Reshaping a nanobody against a MecI family regulator

The surface that this nanobody covers on its target, a MecI family transcriptional regulator from Actinomycetes, spans two helices and the strands and loops between them. Structures and outcomes here all come from computer prediction, and none has been measured at the bench.

Target sequence: MAILGGLEMRIMEILWQQENPVSVREIHEDLLKDRTLAYTTVMTVLDRLAKKGITHREREGRAWLYVAGFTRAELVVTAMREALADSGPEERTALTRFAQTLPGHQQDLLRSALS

Starting nanobody: QVQLVESGGGLVQAGGSLRLSCAASGRSISNYAVGWFRQAQGKEREFVATISFLGEVTYYTNSVKGRFTISRDDATNTVYLQMNSLKPEDTAIYYCAAVSAIRHIGSNLKKNADYWGQGTQVTVSS

Computed backbone of the complex, before any changes:
């Protein structure tokens, strides 16, 4: 779950903010707003993400277009469930402490979701 | 651990519709991304559609966009492929596949699926 590096996560953030599939050029232009990197670096990372199924891609004319393969919420839920699965015999303690440390509004959200 | 069984295939006239089901047993597929693939005679198995494990993202190959809809019902442990406006080129054996999102979020479904069904034949006559 924490297998996304800083650049990979930033690319996913760009994809999650877009309503339509996004080209390599558009992703690169967005990234250039706050960092320096080569177009080919962006292509390589996107190719890797697509081969892992983290993004989906399709050819449109001469360009590859990309879309996220899951939502930010799905990534977070997966990470939370993986962490809980790793607690083993400490599951009760982990859940109890997690619930106790949440701000009141998040505790209310959990109560509502479970009802 | 998970067994996938496809159903709903058959013979249909061009322009018709079919609904495929992928029923899972053994454990809940709520933690799995699921996809549909198809293999026409003499061709390689190709991607058709996929749905993320919470159902929030769906994705389709270009040739089926607007005609096919993938959905999931975790309560019945089943994933569906609604196929409308069927064409003869849609004729193939359709397979469902699942990959665990917990251990392999973003795994390439075709190459890394944990489970495959046996397939169901769809034949579209002109």
């Amino acid at each position: 779950m924490a297998i996304l590096g800083g650049l990979e996560m930033r690319i996913m953030e760009i994809l999650w903010q877009q309503e339509n599939p996004v080209s390599v050029r558009e992703i690169h232009e967005d990234l250039l707003k706050d960092r320096t990197l080569a177009y080919t670096t962006v292509m390589t990372v996107l190719d890797r993400l697509a081969k892992k199924g983290i993004t989906h891609r399709e050819r449109e004319g001469r360009a590859w277009l990309y879309v996220a393969g899951f939502t930010r919420a799905e990534l977070v839920v997966t990470a939370m469930r993986e962490a809980l699965a790793d607690s083993g015999p400490e599951e009760r303690t982990a859940l109890t402490r997690f619930a106790q440390t949440l701000p009141g509004h998040q505790q209310d959200l959990l109560r509502s979701a479970l009802s | 651990q998970v067994q996938l069984v496809e159903s709903g295939g058959g013979l249909v006239q061009a322009g018709g519709s079919l609904r495929l089901s992928c029923a899972a047993s053994g454990r809940s597929i709520s933690n799995y991304a699921v996809g549909w693939f198809r293999q026409a005679q003499g061709k390689e198995r190709e991607f058709v559609a996929t749905i993320s494990f919470l159902g929030e993202v769906t994705y389709y190959t270009n040739s089926v966009k607007g005609r096919f809809t993938i959905s999931r019902d975790d309560a019945t442990n089943t994933v569906y492929l609604q196929m409308n406006s069927l064409k003869p080129e849609d004729t193939a054996i359709y397979y469902c596949a699942a990959v665990s999102a917990i251990r392999h979020i973003g795994s390439n479904l075709k190459k890394n699926a944990d489970y495959w069904g046996q397939g169901t034949q769809v034949t579209v006559s002109s």

Numbering runs sequentially along each chain rather than following an antibody scheme, and mutations are always in the binder. At the start, CDR2 lies against the target's Gly69 to Val77 and the strand around His56. CDR1 reaches the target's Arg81, while CDR3 stretches from its Lys51 to its Glu82.

The first variant is F53W+G55S+E56R. The binder's Phe53 rests on the target's Glu74 and Val77, Gly55 grazes Glu74, and Glu56 hydrogen-bonds to Thr71 and, through backbone, to Glu74. Computed binding goes down sharply, and no reliable pose emerges. Arginine might seem a better neighbour for the acidic Glu74, but three enlarged side chains may crowd this turn.

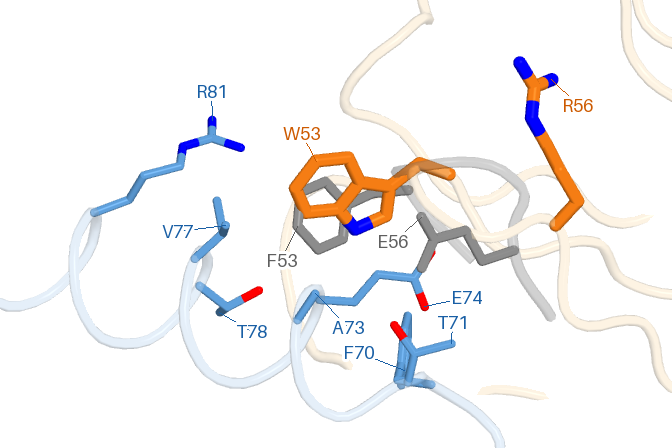
F53W and E56R near the target's Thr71, Glu74 and Val77, with old side chains gray, new ones orange and target residues blue. In every panel, a dashed line is a polar contact in that particular model; a bond that most other predictions lack is treated as absent in the text.

In S52T+A101T+R103K, the original Ser52 hydrogen-bonds to the target's Glu74, Ala101 brushes Thr78, and Arg103 has no steady partner. Computed binding goes up, making this the best design so far. Thr52 keeps the bond and adds packing on the target's Phe70 and Glu74, plausibly through its extra methyl group. Thr101 bonds to Arg81 and Lys103 makes only glancing contact, but the three contributions cannot be separated.

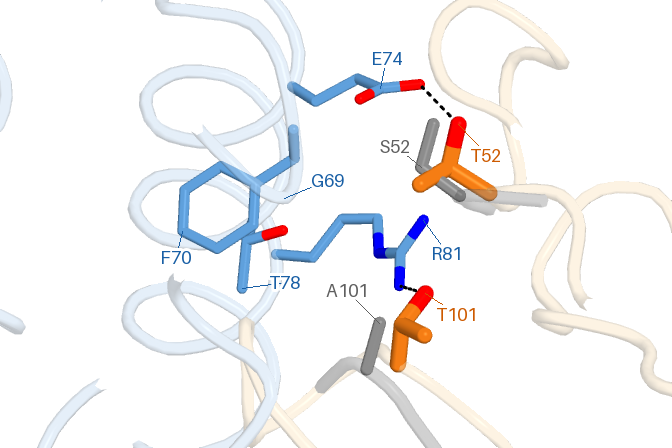
S52T and A101T with the target's Phe70, Glu74 and Arg81.

T52M+L54F+I102V replaces that threonine, along with Leu54, which lies on the target's Glu74, and Ile102, which touches Arg81 and Glu82. The result is a large fall in computed binding, with no dependable placement. Methionine lacks the hydroxyl that bonded Glu74, and phenylalanine may fit poorly where leucine sat.

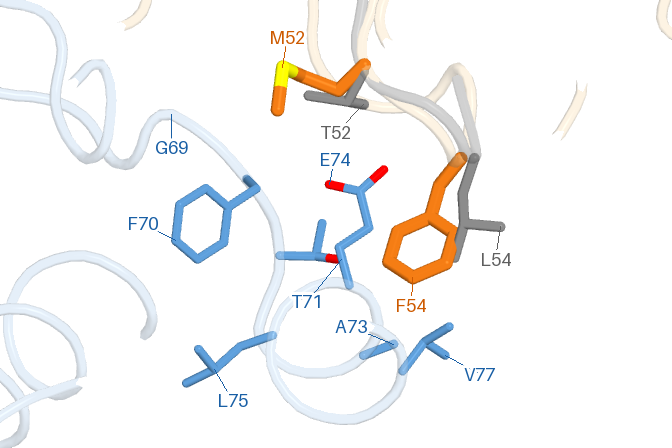
T52M and L54F, laid onto the earlier pose, near the target's Phe70 and Glu74.

S100D+T101A+I105G changes CDR3. Ser100 has no steady contact, Thr101 bonds to the target's Arg81, and Ile105 packs against a mostly hydrophobic patch that includes Ile54, Phe70 and Leu75. Computed binding goes up, and all three mutations are kept. The new residues touch little, but the binder's Phe53 now also reaches the target's Phe70 and Thr78. Removing bulk may let that ring settle in.

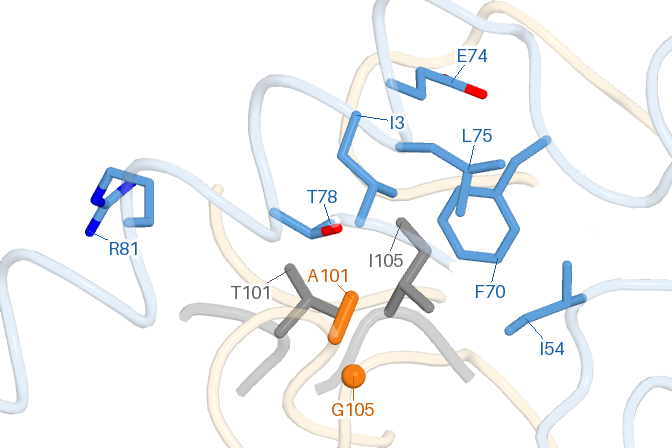
I105G and T101A with the target's Ile54, Phe70, Leu75 and Arg81.

S107G alters a serine whose backbone bonds to that of the target's Lys52. Computed binding holds about level, and the mutation is not kept. Gly107 only skims Lys52 and Gly53, suggesting that the bond is dispensable.

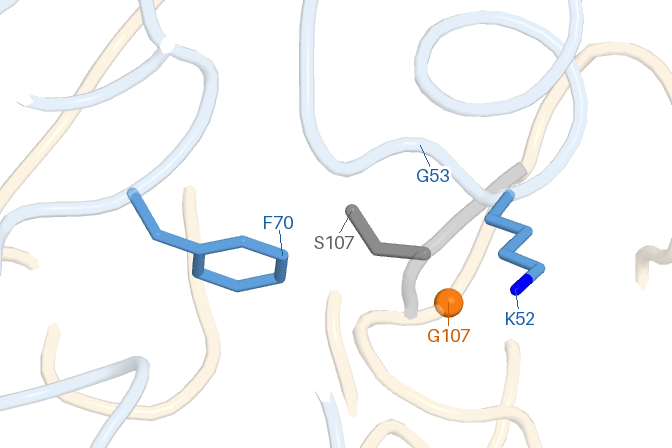
S107G beside the target's Lys52 and Gly53.

A33N+S107G pairs the same mutation with one at Ala33, which has no steady target contact. Computed binding rises, and this becomes the best design so far. Asn33 lightly touches the target's Phe70, and Gly107 retains the backbone bond to Lys52. Since S107G alone was neutral, Asn33 probably supplies the gain, by itself or with the glycine.

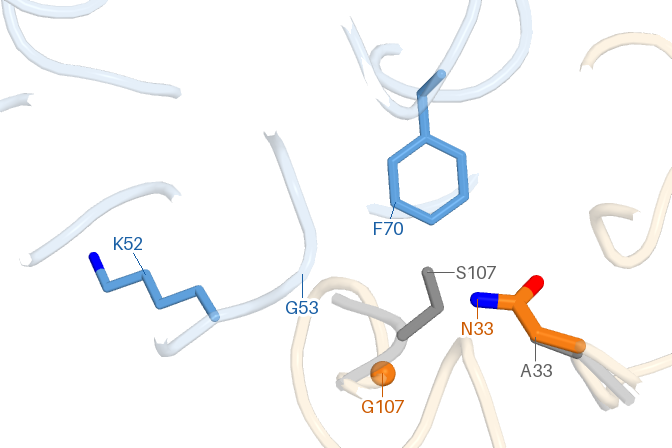
S107G and A33N with the target's Lys52 and Phe70.

N33D+F53Y+G107E replaces both of those residues and Phe53, which packs on the target's Phe70, Glu74, Val77 and Thr78. Down goes computed binding. Tyr53 trades that packing for hydrogen bonds to Thr78, Glu107 loses the bond to Lys52, and Asp33 still just grazes Phe70. The polar bonds may be poor compensation for a well-seated ring.

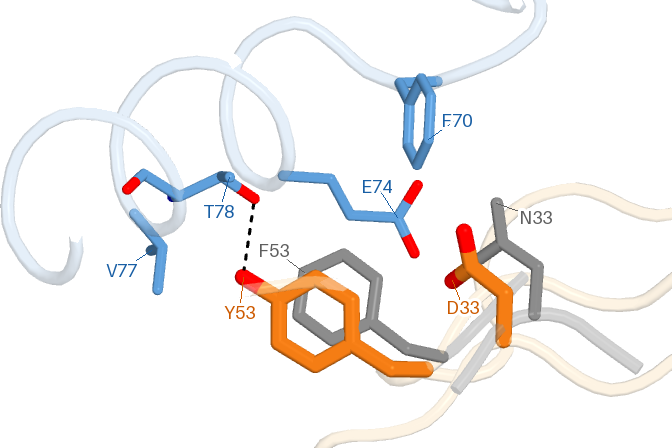
F53Y and N33D with the target's Phe70, Val77 and Thr78.

In V99L+A101L+G105S, the outgoing residues do little: Val99 has no steady partner, Ala101 brushes the target's Thr78, and Gly105 skims Met1, Lys52 and Ile54. Computed binding is essentially unchanged, so the variant is set aside. Leu101 packs on the target's Phe70 and Ser105 bonds to Glu82, but the binder's Ile102 leaves Thr78, perhaps cancelling the gains.

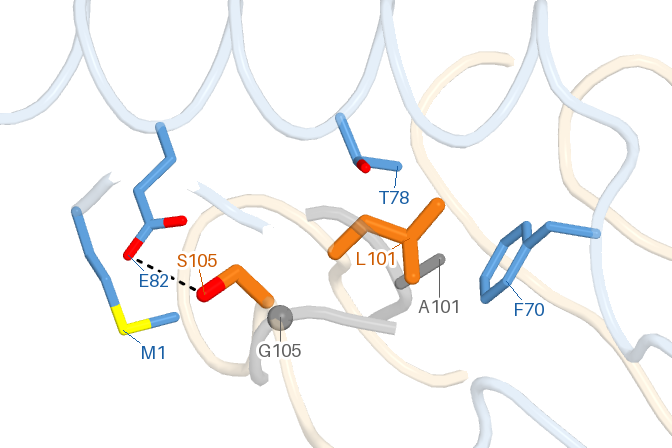
A101L and G105S with the target's Phe70, Thr78 and Glu82.

N31Y+N33I+L54Y replaces Asn31, which bonds to the target's Arg81, Asn33, at the edge of Phe70, and Leu54, on Glu74. Computed binding goes down. Tyr31 packs on Arg81, Ile33 on Phe70, and Tyr54 on Glu74 and Val77. The added packing may not repay the loss of the hydrogen bond and of the binder's Ile102 contact with Thr78.

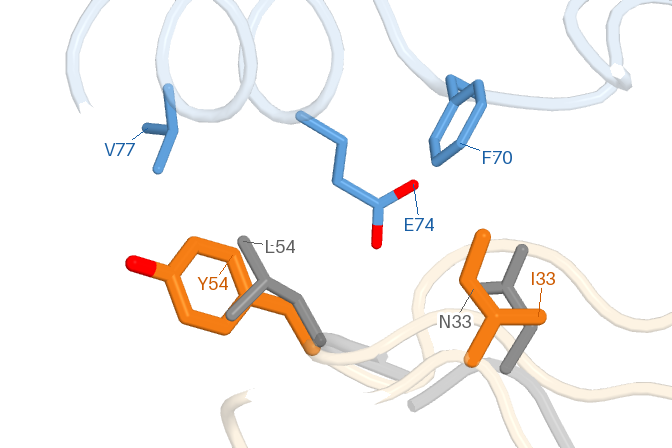
L54Y and N33I with the target's Phe70, Glu74 and Val77.

N33I+L54K+G106Y revisits Asn33 and Leu54 and adds Gly106, which lightly touches the target's Lys52 and Phe70. There is a steep drop in computed binding. Lys54 lies against Glu74 without forming a salt bridge, and Tyr106 covers the target's Ile54, Phe70, Leu75 and Thr78. The binder's Phe53 and Ile102 both lose Thr78, possibly displaced by the new ring.

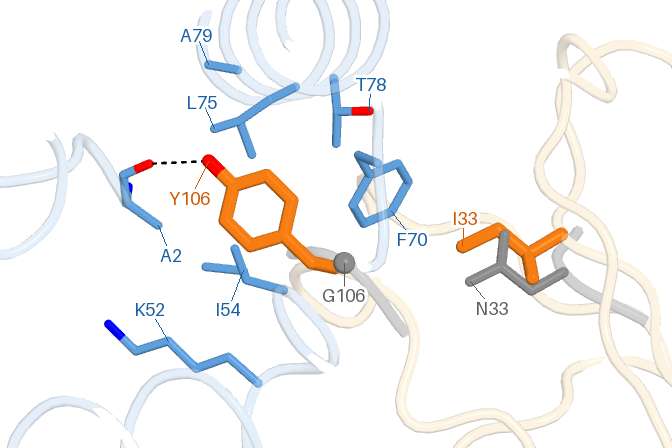
G106Y and N33I with the target's Ile54, Phe70, Leu75 and Thr78.

F53Y+E56I+Y59W changes the broadly packed Phe53, the Glu56 bonded to the target's Thr71, and Tyr59, which rests on His56 and Val67 and bonds to Glu58. Computed binding declines. Tyr53 again bonds to Thr78, keeping only Phe70 as a packing partner. Ile56 and Trp59 still pack but give up the bonds to Thr71 and Glu58, which may outweigh removing a negative charge beside Glu74.

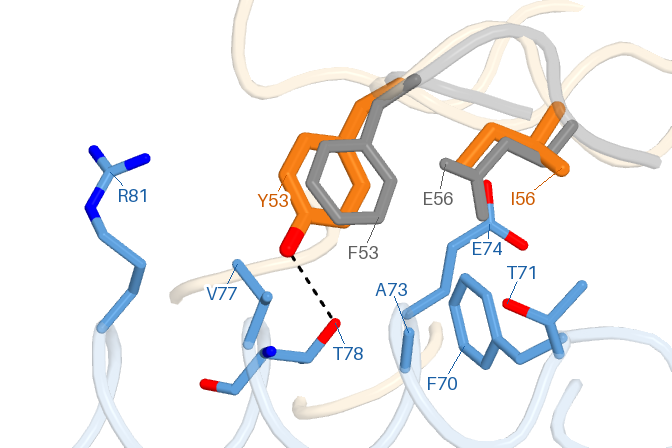
F53Y and E56I with the target's Thr71, Glu74 and Thr78.

L54V shortens the leucine that lies on the target's Glu74. Computed binding goes down steeply, and the binder can no longer be placed with confidence. This single mutation shows how sensitive the position is. Valine is also hydrophobic but branches closer to the backbone, so leucine's particular shape probably matters.

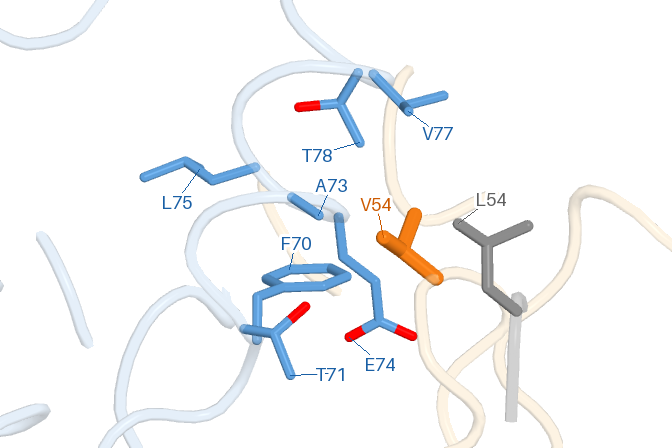
L54V, laid onto the earlier pose, near the target's Glu74 and Val77.

K111D reverses the charge of a CDR3 residue that just reaches the target's Lys51. Computed binding goes up, giving a new best design so far. Asp111 has no steady contact, but the binder's Asn33 and Ala101 now pack on Phe70 and His104 gains a backbone bond to Glu82, while Gly107 loses its bond to Lys52. Relief of repulsion between the two lysines may let the loop resettle.

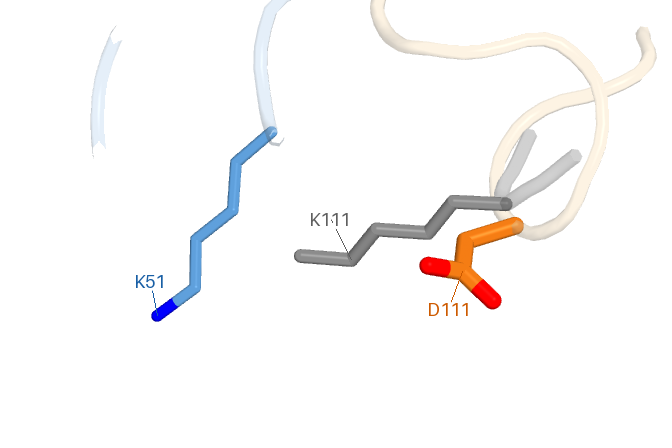
K111D near the target's Lys51.

G105A adds a methyl group to a glycine that only brushes the target's Lys52. This lowers computed binding. Ala105 finds no steady partner, and although the binder's Gly107 regains Lys52, Val57 loses Thr71, Ala101 loses Phe70 and His104 loses its backbone bond to Glu82. The loop's new arrangement may depend on glycine's flexibility, since serine was tolerated here in an earlier background.

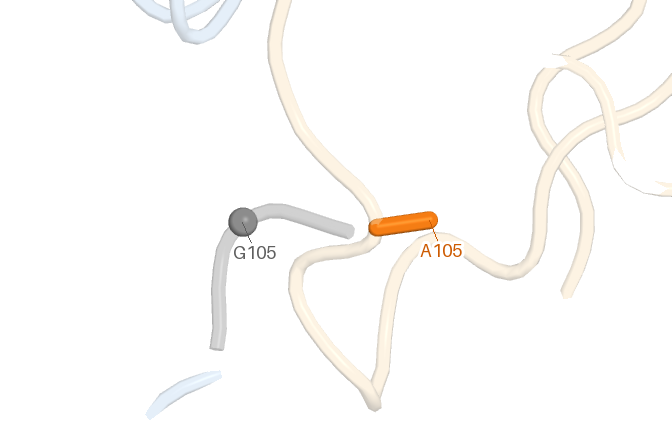
G105A, with the old binder laid onto the new pose and no target residue close enough to draw.

L54D+G107Q+N112E replaces Leu54, on the target's Glu74, and Gly107 and Asn112, which both skim Lys51. Computed binding plunges, leaving no trustworthy pose. Aspartate removes the leucine and would put a like charge beside Glu74, a plausible cause, though the other mutations may contribute.

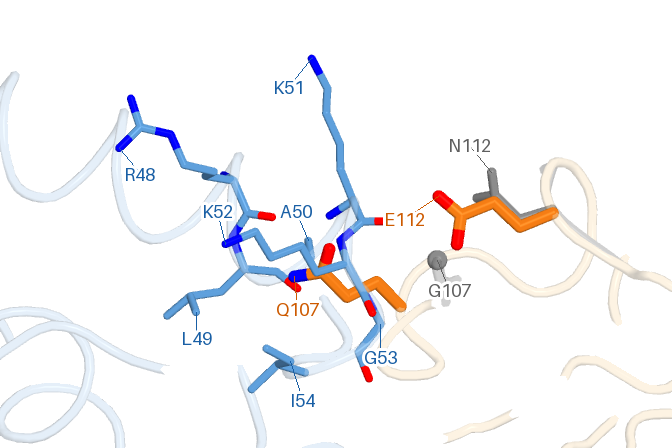
G107Q and N112E, laid onto the earlier pose, near the target's Lys51, Lys52 and Gly53.

In G55D+N108Q, the original Gly55 grazes the target's Glu74, while Asn108 bonds to the backbone of Ala50 and Lys51. Computed binding goes far down. The pose shifts, with Asp55 bonding to Thr71 close to the like-charged Glu74, and the binder's Thr52 and Phe53 leaving Phe70. Gln108 keeps only packing on Lys51, perhaps being too long for the original bonds.

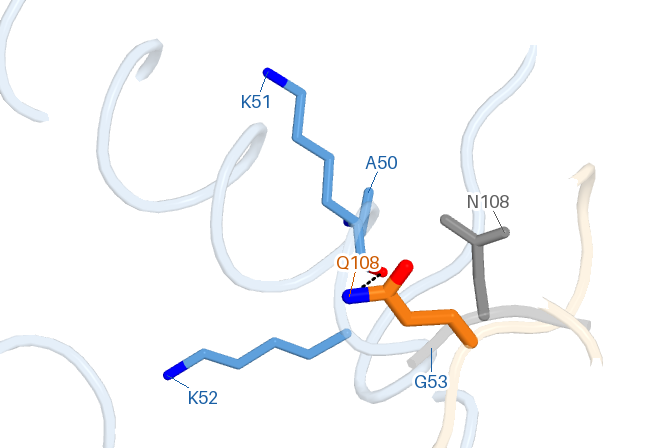
N108Q with the target's Ala50, Lys51 and Lys52.

L54R+Y59R+I102Y replaces Leu54 on the target's Glu74, Tyr59 on His56 and Val67, and Ile102 on Thr78 and Arg81. Again computed binding falls heavily. In a different pose, Arg54 forms a salt bridge with Glu74, Arg59 has no steady partner, and Tyr102 occupies the surface that the binder's Phe53 had covered. One salt bridge apparently cannot replace the original fit.

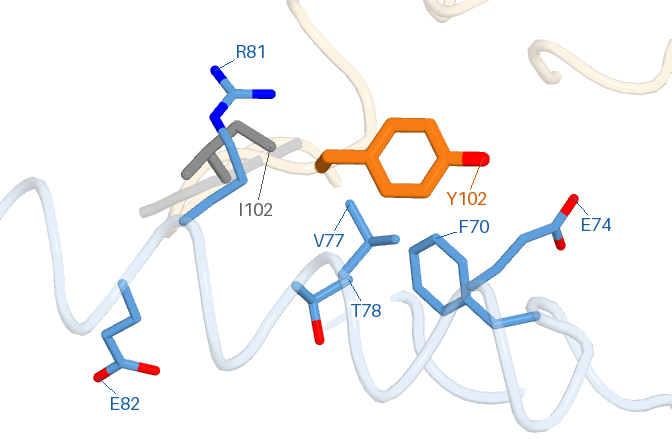
I102Y with the target's Phe70, Glu74, Val77 and Thr78.

The best design overall is the K111D variant, which carries A33N+S52T+S100D+R103K+I105G+S107G+K111D. Its computed binding is far above that of the start, and its interface is predicted with confidence.

Final nanobody: QVQLVESGGGLVQAGGSLRLSCAASGRSISNYNVGWFRQAQGKEREFVATITFLGEVTYYTNSVKGRFTISRDDATNTVYLQMNSLKPEDTAIYYCAAVDAIKHGGGNLKDNADYWGQGTQVTVSS

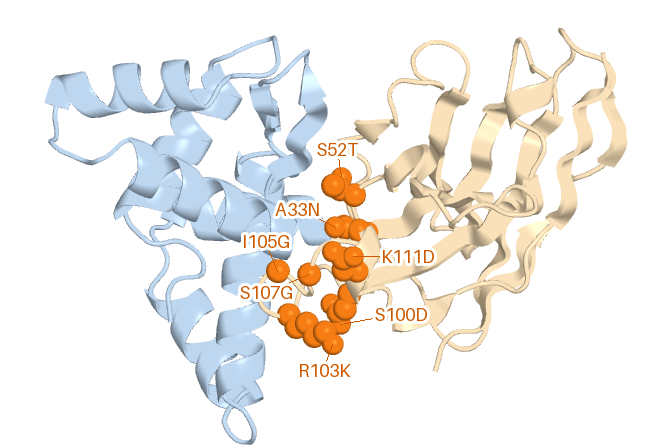
The final complex, with the target pale blue, the binder pale orange and side chains that differ from the start as orange spheres.

The predictions favor a binder that fits closely around the target's Phe70, Glu74, Val77 and Thr78. CDR2 does most of this, with a small hydroxyl-bearing side chain at 52, phenylalanine at 53, leucine at 54, glycine at 55 and a hydrogen-bonding partner for Thr71 at 56. Asn33, Val57 and Ala101 complete the binder's cover of Phe70. At the edges, its Tyr59 and Lys65 meet the target's His56 and Glu58, Asn31 and Ile102 meet Arg81, His104 bonds to Glu82, and Asn108 holds the backbone at Ala50 and Lys51.

In CDR3, the predictions prefer glycine to alanine at 105 and aspartate to lysine at 111. They argue against replacing the binder's Leu54, enlarging its CDR2 turn or putting bulky rings at 102 and 106, although much of that evidence comes from combined mutations. Positive charge aimed at the target's Glu74 never accompanies a computed gain, and extra contacts appear to be worth little when they unseat existing ones.